An arginine in a loop of the target, a type II toxin-antitoxin system RelE/ParE family toxin from Eubacteriales, stood out among the many acidic residues of this site. The starting antibody Fv met it with a pair of tyrosines. Every structure and binding outcome described here was computed, and none was measured.

Target sequence: MKLRYTPEARADVREMLEYIRETLKNPLAANRIAARLLESCSRLKDQPLMGATLAEKVGRETDLRYLISGKHIVFYRVEDDAVSVIRILDGRTNYMRVLFHEQN

Starting Fv: VH: EVQLVESGGGLVQPGGSLRLSCAASGFTFSAFNMVWVRQAPGKGLEWVAFIKAEDGNTYYADTMKGRFTISRDNSKNTLYLQMNSLRAEDTAVYYCTRGNTTGPRRPVWGQGTLVTVSS VL: DIQMTQSPSSLSASVGDRVTITCSASSSVYYVYWYQQKPGKSPKPWIYRTSNLYSGVPSRFSGSGSGTDFTLTISSLQPEDFATYYCQHRGIYSWTFGQGTKVEIK

Co-folded model of the target and the binder:
């Protein structure tokens, strides 16, 4: 399958790496995290079901799947001809609000 | 182009058995949950069965439990519905469709296959 | 399990009328899906997750609601909108349809 990233997922990656590189002053950690993240996502091309179903985790209907890469969670969807990475969020945050656009 | 084509319908006597097939093309079949839905003549839509992509676990409407078996063969891109102990009320057009439907693209349904249970 | 009840079962309306179809769930649900079906055809997915139109669905259609009460609205009925409309709840691995609402153009 093809692998694609939404504009929001691209922004998530960019913001995460800029924070680590520039605020935490740790460009080597930024590079390692980027490499690990990209490797995890690249496996989805051949193994689109390797992530768990989000529906079972949260008890509500959604076709999103997720996989964990370090402290981050990759949320993705299987589409007709592609795996689409929807968001890449910090697992320690209230990512449900971000994913489902719920009020705080 | 995503296509789903049902087949295997026909006339069968009460108490008989029939196996429906749904041939899939134009997508990675093994990555999608699959669903059977039926519609009796002049009646509404009724969910029949659901099969998961990940583990092949199966789920049935209460009225179908014990008589119908959903299964899949990912090597043949084919979904099946084995129907046993058929009754007149099982007379319907049977549709297959994908269970993954939260995105903006309109999901494809098959054209349906008619099962008639009659003496 | 969740039951879905549609109202009305059928209706007749003139071209240009505003038409509202309701769908009530037996207990609170997160989302409702809507289908359009014309005679002799397979059901067409129409609205997903309560309020989102699938690509190609005319903008005169809208969906709304929360909790137990959901609606499909046609703002200005057109002749091609003659069809039966179904609402649907999706559990994680189970589906439940409403009984349908037949819309006739007069």
């Amino acid at each position: 399958m093809k692998l694609r990233y939404t504009p929001e997922a691209r922004a998530d990656v960019r913001e995460m790496l800029e924070y680590i590189r520039e605020t935490l002053k740790n460009p080597l950690a930024a590079n390692r995290i980027a490499a690990r993240l990209l490797e995890s996502c690249s496996r989805l091309k051949d193994q689109p079901l390797m992530g768990a179903t989000l529906a079972e985790k949260v008890g509500r209907e959604t076709d999103l799947r997720y996989l964990i890469s370090g402290k981050h969670i990759v949320f993705y969807r299987v589409e007709d001809d592609a795996v689409s990475v929807i968001r890449i969020l910090d697992g320690r945050t209230n990512y449900m609000r971000v994913l489902f656009h719920e009020q705080n | 182009e995503v296509q789903l084509v049902e087949s295997g319908g026909g006339l069968v006597q009460p108490g008989g058995s029939l196996r429906l097939s749904c041939a899939a093309s134009g997508f990675t079949f093994s990555a999608f949950n699959m669903v059977w839905v039926r519609q009796a003549p002049g009646k509404g839509l009724e969910w029949v069965a659901f099969i998961k992509a990940e583990d092949g676990n199966t789920y049935y409407a209460d009225t179908m439990k014990g008589r119908f078996t959903i299964s899949r063969d990912n090597s043949k891109n084919t979904l099946y519905l084995q129907m046993n102990s058929l009754r007149a009320e099982d007379t319907a057009v049977y549709y297959c469709t994908r269970g993954n439907t939260t995105g903006p693209r309109r999901p494809v349904w098959g054209q349906g296959t008619l099962v008639t249970v009659s003496s | 399990d969740i039951q879905m009840t549609q109202s009305p079962s059928s209706l007749s309306a003139s071209v240009g009328d505003r038409v509202t179809i309701t769908c009530s769930a037996s207990s609170s649900v997160y989302y409702v899906y809507w289908y359009q079906q014309k005679p002799g055809k397979s059901p067409k997915p129409w609205i997903y997750r309560t309020s989102n139109l699938y690509s190609g669905v005319p903008s005169r259609f809208s969906g709304s609601g929360s909790g137990t009460d959901f609606t499909l609205t046609i703002s200005s009925l057109q002749p091609e909108d003659f069809a039966t409309y179904y609402c649907q709840h999706r559990g994680i691995y189970s589906w439940t349809f409403g009984q349908g609402t037949k819309v006739e153009i007069k």

Numbering runs sequentially along each chain. Binder residues are marked VH or VL, and all others belong to the target. Each mutant was compared with the baseline, the best design up to that point.

## Mutant 1

VH E54D + VL I92V shortened two side chains. VH E54 had formed a salt bridge with target R65, and VL I92 had packed against A55 and G59. Basically, the pair pushed predicted binding nowhere, and the baseline stayed. Both interactions survived, so the extra carbon in each seemed dispensable.

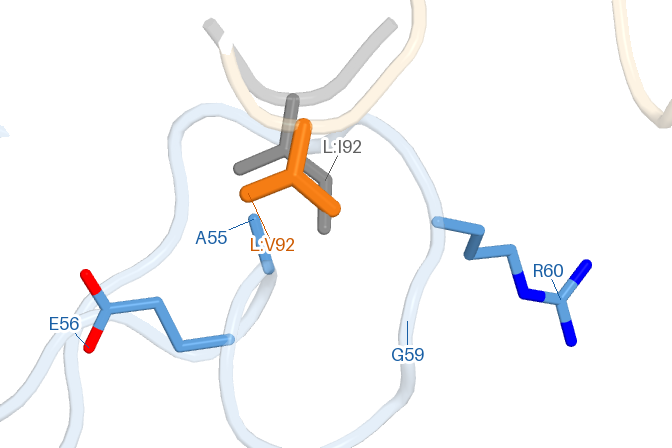
VL I92V near target A55, E56, G59 and R60, with the old side chain gray, the new one orange and target residues blue. Throughout, dashed lines are the polar contacts of just the one model drawn; the text goes by what most predictions agree on, which may be fewer bonds.

## Mutant 2

Next came VH A31L + T102E. VH A31 had only grazed target L49 and V78, while VH T102 had hydrogen-bonded to D63. Predicted affinity improved, and this became the baseline. VH L31 packed against M1, P48, L49 and V78, plausibly filling out a hydrophobic patch. VH E102 kept a backbone bond to D63 and added a hydrogen bond to T62, despite the like charges of E61 and D63 nearby. Neither swap could be credited alone.

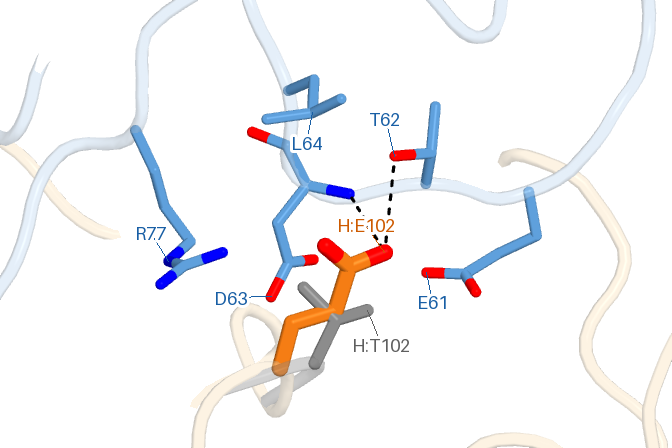
VH T102E among target E61, T62, D63, L64 and R77.

## Mutant 3

VH L31V + VL R49P changed the leucine on that patch and an arginine hydrogen-bonded to target Q103. The variant was expected to bind less tightly than the baseline. Valine no longer reached M1, and proline made no lasting contact. Either loss could have mattered.

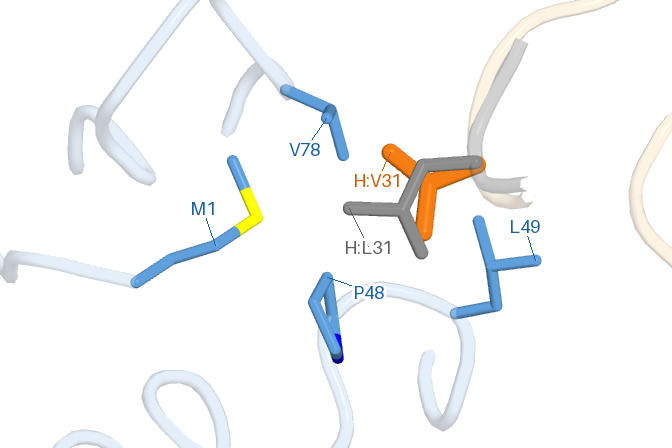
VH L31V beside target M1, P48, L49 and V78.

## Mutant 4

In VH F32K + VL N52H, the phenylalanine had rested on target V78 and E79, and the asparagine had brushed Q103. Against the baseline, this mutant lost heavily on predicted affinity. Lysine hydrogen-bonded to the V78 backbone, histidine found no partner, and VH R105 lost its salt bridge to D80. A polar bond was probably a poor replacement for the ring's packing.

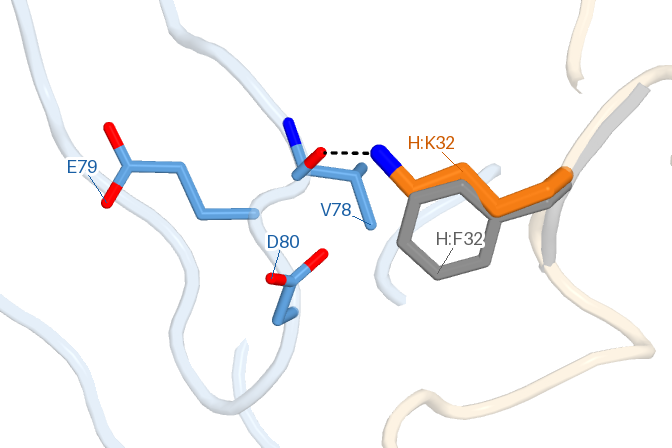
VH F32K beside target V78, E79 and D80.

## Mutant 5

VH F32Q + VL Y33N replaced the same ring and a tyrosine hydrogen-bonded to target E61. Basically, the swaps pushed modelled binding downward. Glutamine only skimmed V78, E79 and D80, and asparagine lost E61. VH R105 shifted from D80 to D81. Again, a polar side chain seemed ill suited to covering V78.

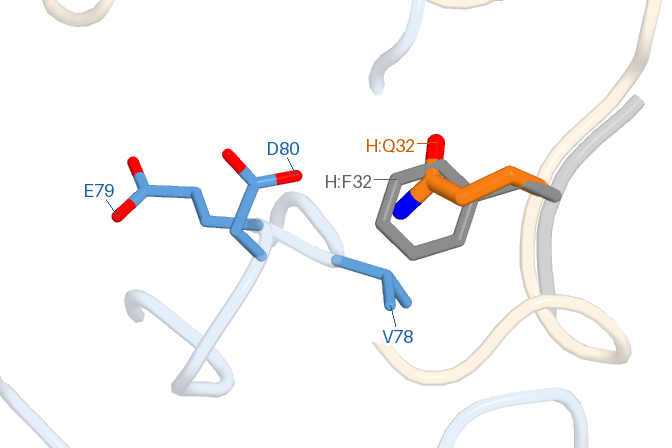
VH F32Q beside target V78, E79 and D80.

## Mutant 6

VH R105G + VL Y93N altered the arginine paired with target D80 and a tyrosine that both packed on and hydrogen-bonded to E56. Predicted affinity fell sharply. Neither replacement held the target, and VL Y33 lost its bond to E61. Releasing acidic residues on both sides of the site likely explained the drop.

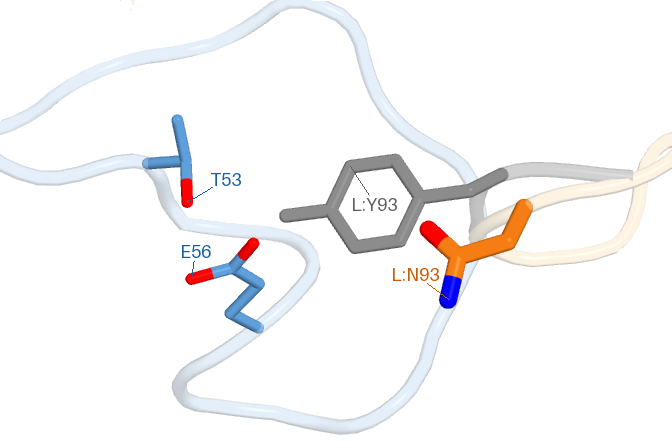
VL Y93N near target T53 and E56.

## Mutant 7

VH L31W + VL Y93T exchanged the leucine on target M1, P48, L49 and V78, and the tyrosine on E56. The variant was expected to bind far less tightly. It had no reliable modelled pose, so contacts could not explain why. Tryptophan may have been too bulky, or threonine too short.

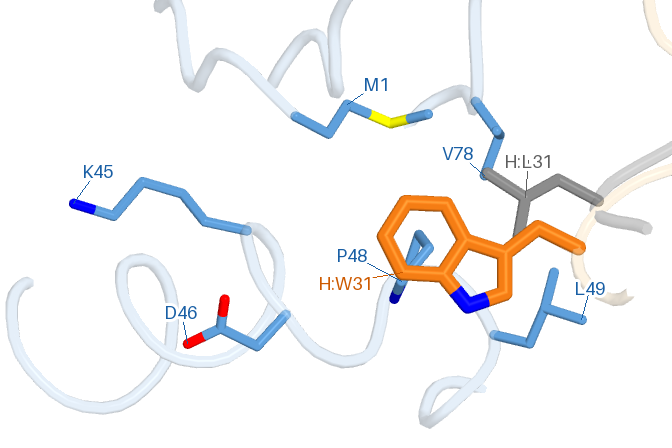
VH L31W with target M1, K45, D46, P48, L49 and V78.

## Mutant 8

VH L31F + F32I changed both neighbors covering target V78. Against the baseline, the mutant lost badly on computed affinity. Its placement was also uncertain. Both residues remained hydrophobic, which suggested that shape mattered too.

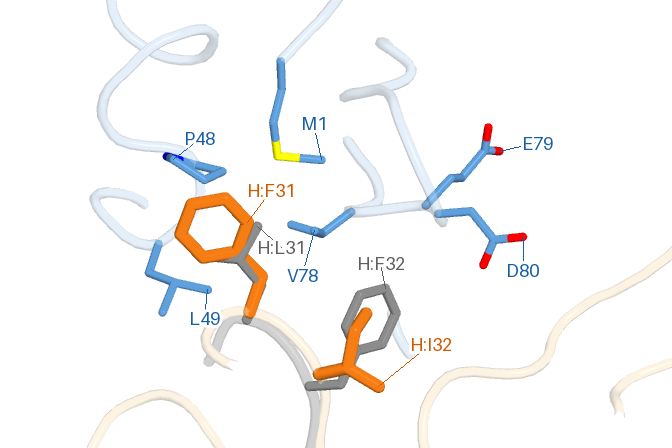
VH L31F + F32I with target M1, P48, L49, V78, E79 and D80.

## Mutant 9

VL Y30E + Y33S replaced tyrosines that had packed on target R60 and hydrogen-bonded to E61, respectively. Basically, this pushed predicted binding steeply downward. Glutamate kept the packing and added a salt bridge to R60, but serine hardly reached E61 and VL I92 left A55. Charge pairing apparently could not make up for losing two rings.

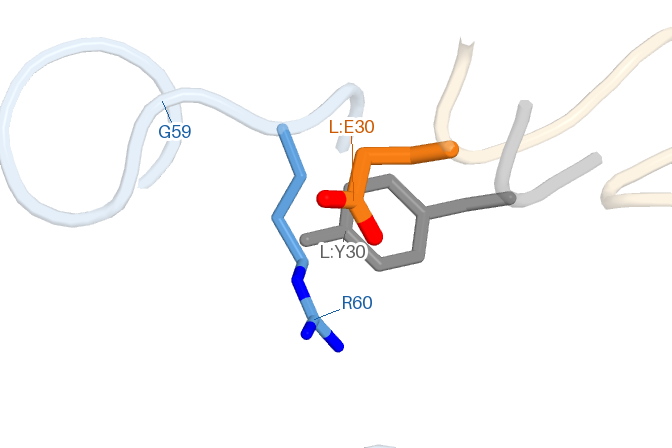
VL Y30E near target G59 and R60.

## Mutant 10

VL Y30K + N52T revisited the tyrosine on target R60 and the asparagine at the edge of Q103. Modelled affinity was reduced. Lysine put a positive charge next to R60, threonine made no stable contact, and VL Y31 stopped packing on R60. Repulsion probably contributed, although VL R49 gained contacts with T62 and F100.

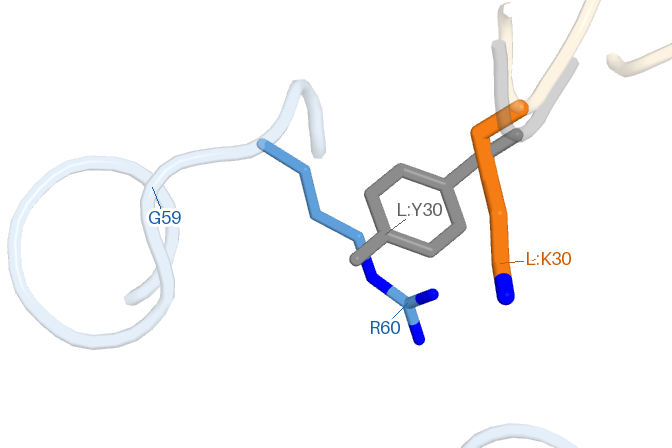
VL Y30K near target G59 and R60.

## Mutant 11

In VH K52F + VL G91R, the lysine had formed a salt bridge with target E56, and the glycine had lain just within reach of E61. The variant was predicted to bind much less tightly. No trustworthy pose emerged, leaving the lost charge pair and crowding by arginine as conjectures.

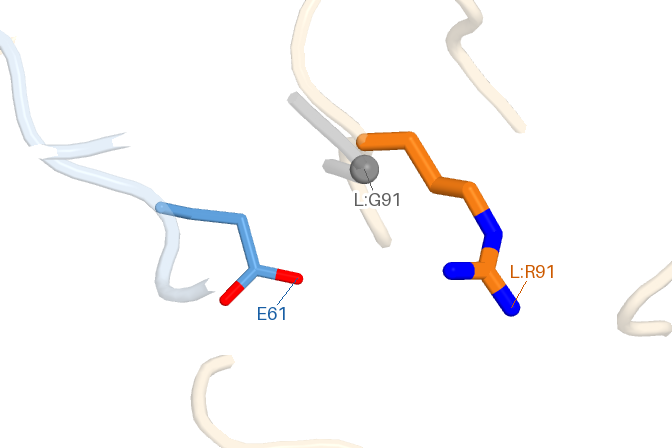
VL G91R with target E61.

## Mutant 12

VH E54D + VL Y31W changed the salt-bridge partner of target R65 and a tyrosine packed on R60. Against the baseline, this mutant won on predicted affinity and replaced it. Aspartate kept R65, while tryptophan spanned R60 and F100. VL R49 also packed on F100, and the VH G103 backbone bonded to R77. The larger ring was the likelier cause, since VH E54D had been part of the tie in mutant 1.

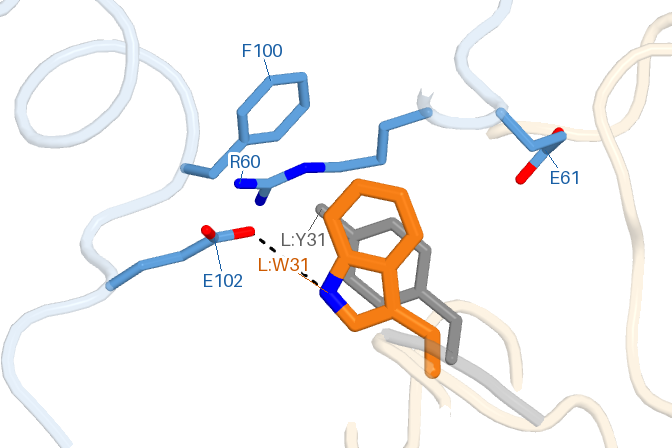
VL Y31W among target R60, E61, F100 and E102.

## Mutant 13

VL Y30N + W31Y changed both rings on target R60, the second of which also covered F100. Basically, the pair pushed computed binding downward. Asparagine still packed on R60, but tyrosine only brushed R60 and F100, and VH backbone bonds to D63 and R77 disappeared. This supported a role for tryptophan without isolating it.

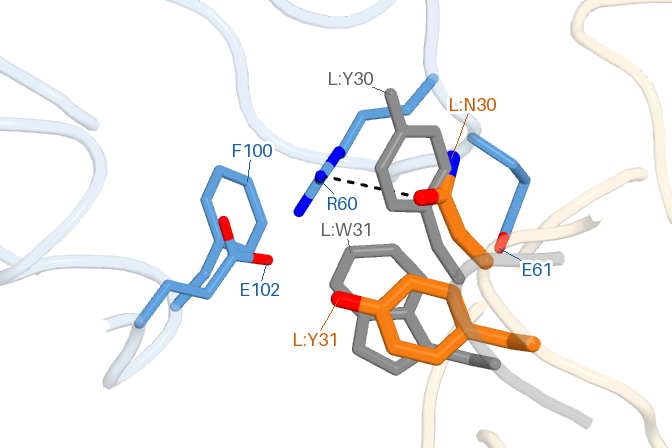
VL Y30N + W31Y among target R60, E61, F100 and E102.

## Mutant 14

VH R98Y + E102R replaced an arginine paired with target D80 and the glutamate bonded to T62 and D63. Predicted affinity declined. Tyrosine scarcely met D80, and VH R102 took up a salt bridge there instead of holding T62 and D63. VL R90 also lost its salt bridge to E61. Adding positive charge near the acidic loop seemed to rearrange the interface rather than reinforce it.

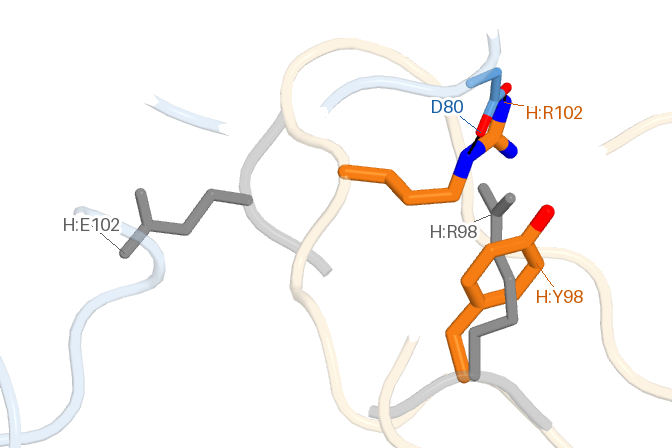
VH R98Y + E102R near target D80, with the old binder laid onto the new pose.

## Mutant 15

VH F32L + VL Y33N changed the ring on target V78 and E79 and the tyrosine bonded to E61. The variant was expected to bind about as well as the baseline, which was retained. Leucine still packed on V78. Asparagine lost E61, but VL W31 now packed there, perhaps compensating. The contrast with mutant 5 suggested that V78 preferred a nonpolar partner, though the baselines differed.

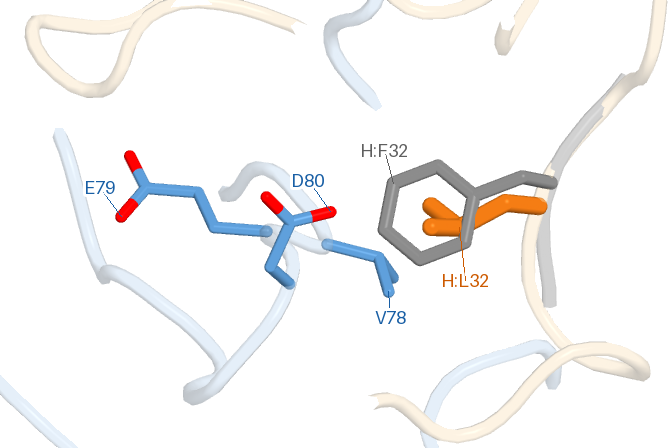
VH F32L beside target V78, E79 and D80.

## Mutant 16

VH K52R + VL Y93K swapped the salt-bridging lysine and the tyrosine that together held target E56. Against the baseline, the mutant lost by a wide margin on predicted affinity. Arginine preserved the salt bridge, but VL K93 made no lasting contact, and VH backbone bonds to D63 and R77 were lost. The missing tyrosine was the likelier cause, as every mutant lacking it fared much worse, though always with a second swap.

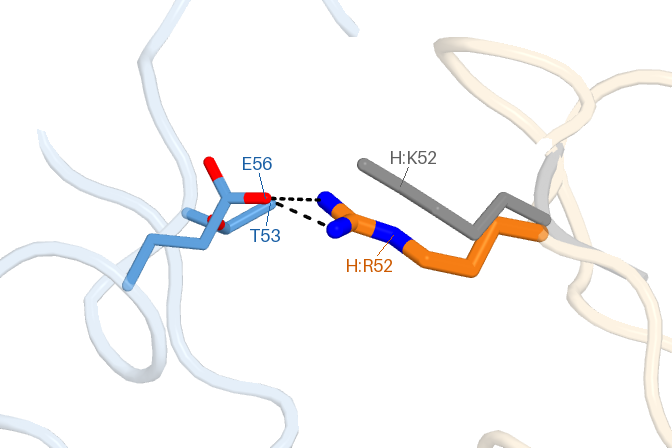
VH K52R near target T53 and E56.

## What the target wanted

The best design was mutant 12, carrying VH A31L + E54D + T102E and VL Y31W. Its interface was modelled with confidence, and it was predicted to bind far better than the starting Fv.

Final Fv: VH: EVQLVESGGGLVQPGGSLRLSCAASGFTFSLFNMVWVRQAPGKGLEWVAFIKADDGNTYYADTMKGRFTISRDNSKNTLYLQMNSLRAEDTAVYYCTRGNTEGPRRPVWGQGTLVTVSS VL: DIQMTQSPSSLSASVGDRVTITCSASSSVYWVYWYQQKPGKSPKPWIYRTSNLYSGVPSRFSGSGSGTDFTLTISSLQPEDFATYYCQHRGIYSWTFGQGTKVEIK

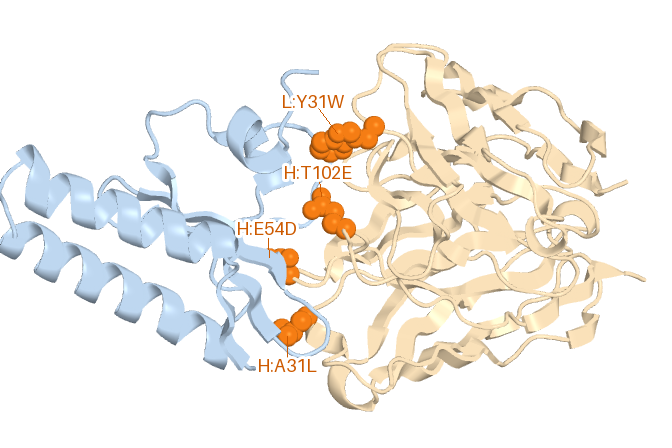
The final complex, with the target pale blue, the binder pale orange and side chains that differ from the start as orange spheres.

The predictions favored nonpolar cover for the patch around target V78, with leucine at VH 31 and phenylalanine, or possibly leucine, at VH 32. They favored rings on R60, with VL Y30 beside a VL W31 broad enough to reach F100. Target E56 was best served by VH K52 with VL Y93, D80 by VH R98 and R105, and R65 by either acid at VH 54. VH E102 held T62 and D63 despite its charge, while the VL Y33 bond to E61 appeared dispensable in one setting.

Since swaps came in pairs, the warnings remain inferences. The predictions argued against polar residues at VH 32, aromatic bulk at VH 31, positive charge beside R60, removing the salt bridges to E56 or D80, and replacing VL Y93.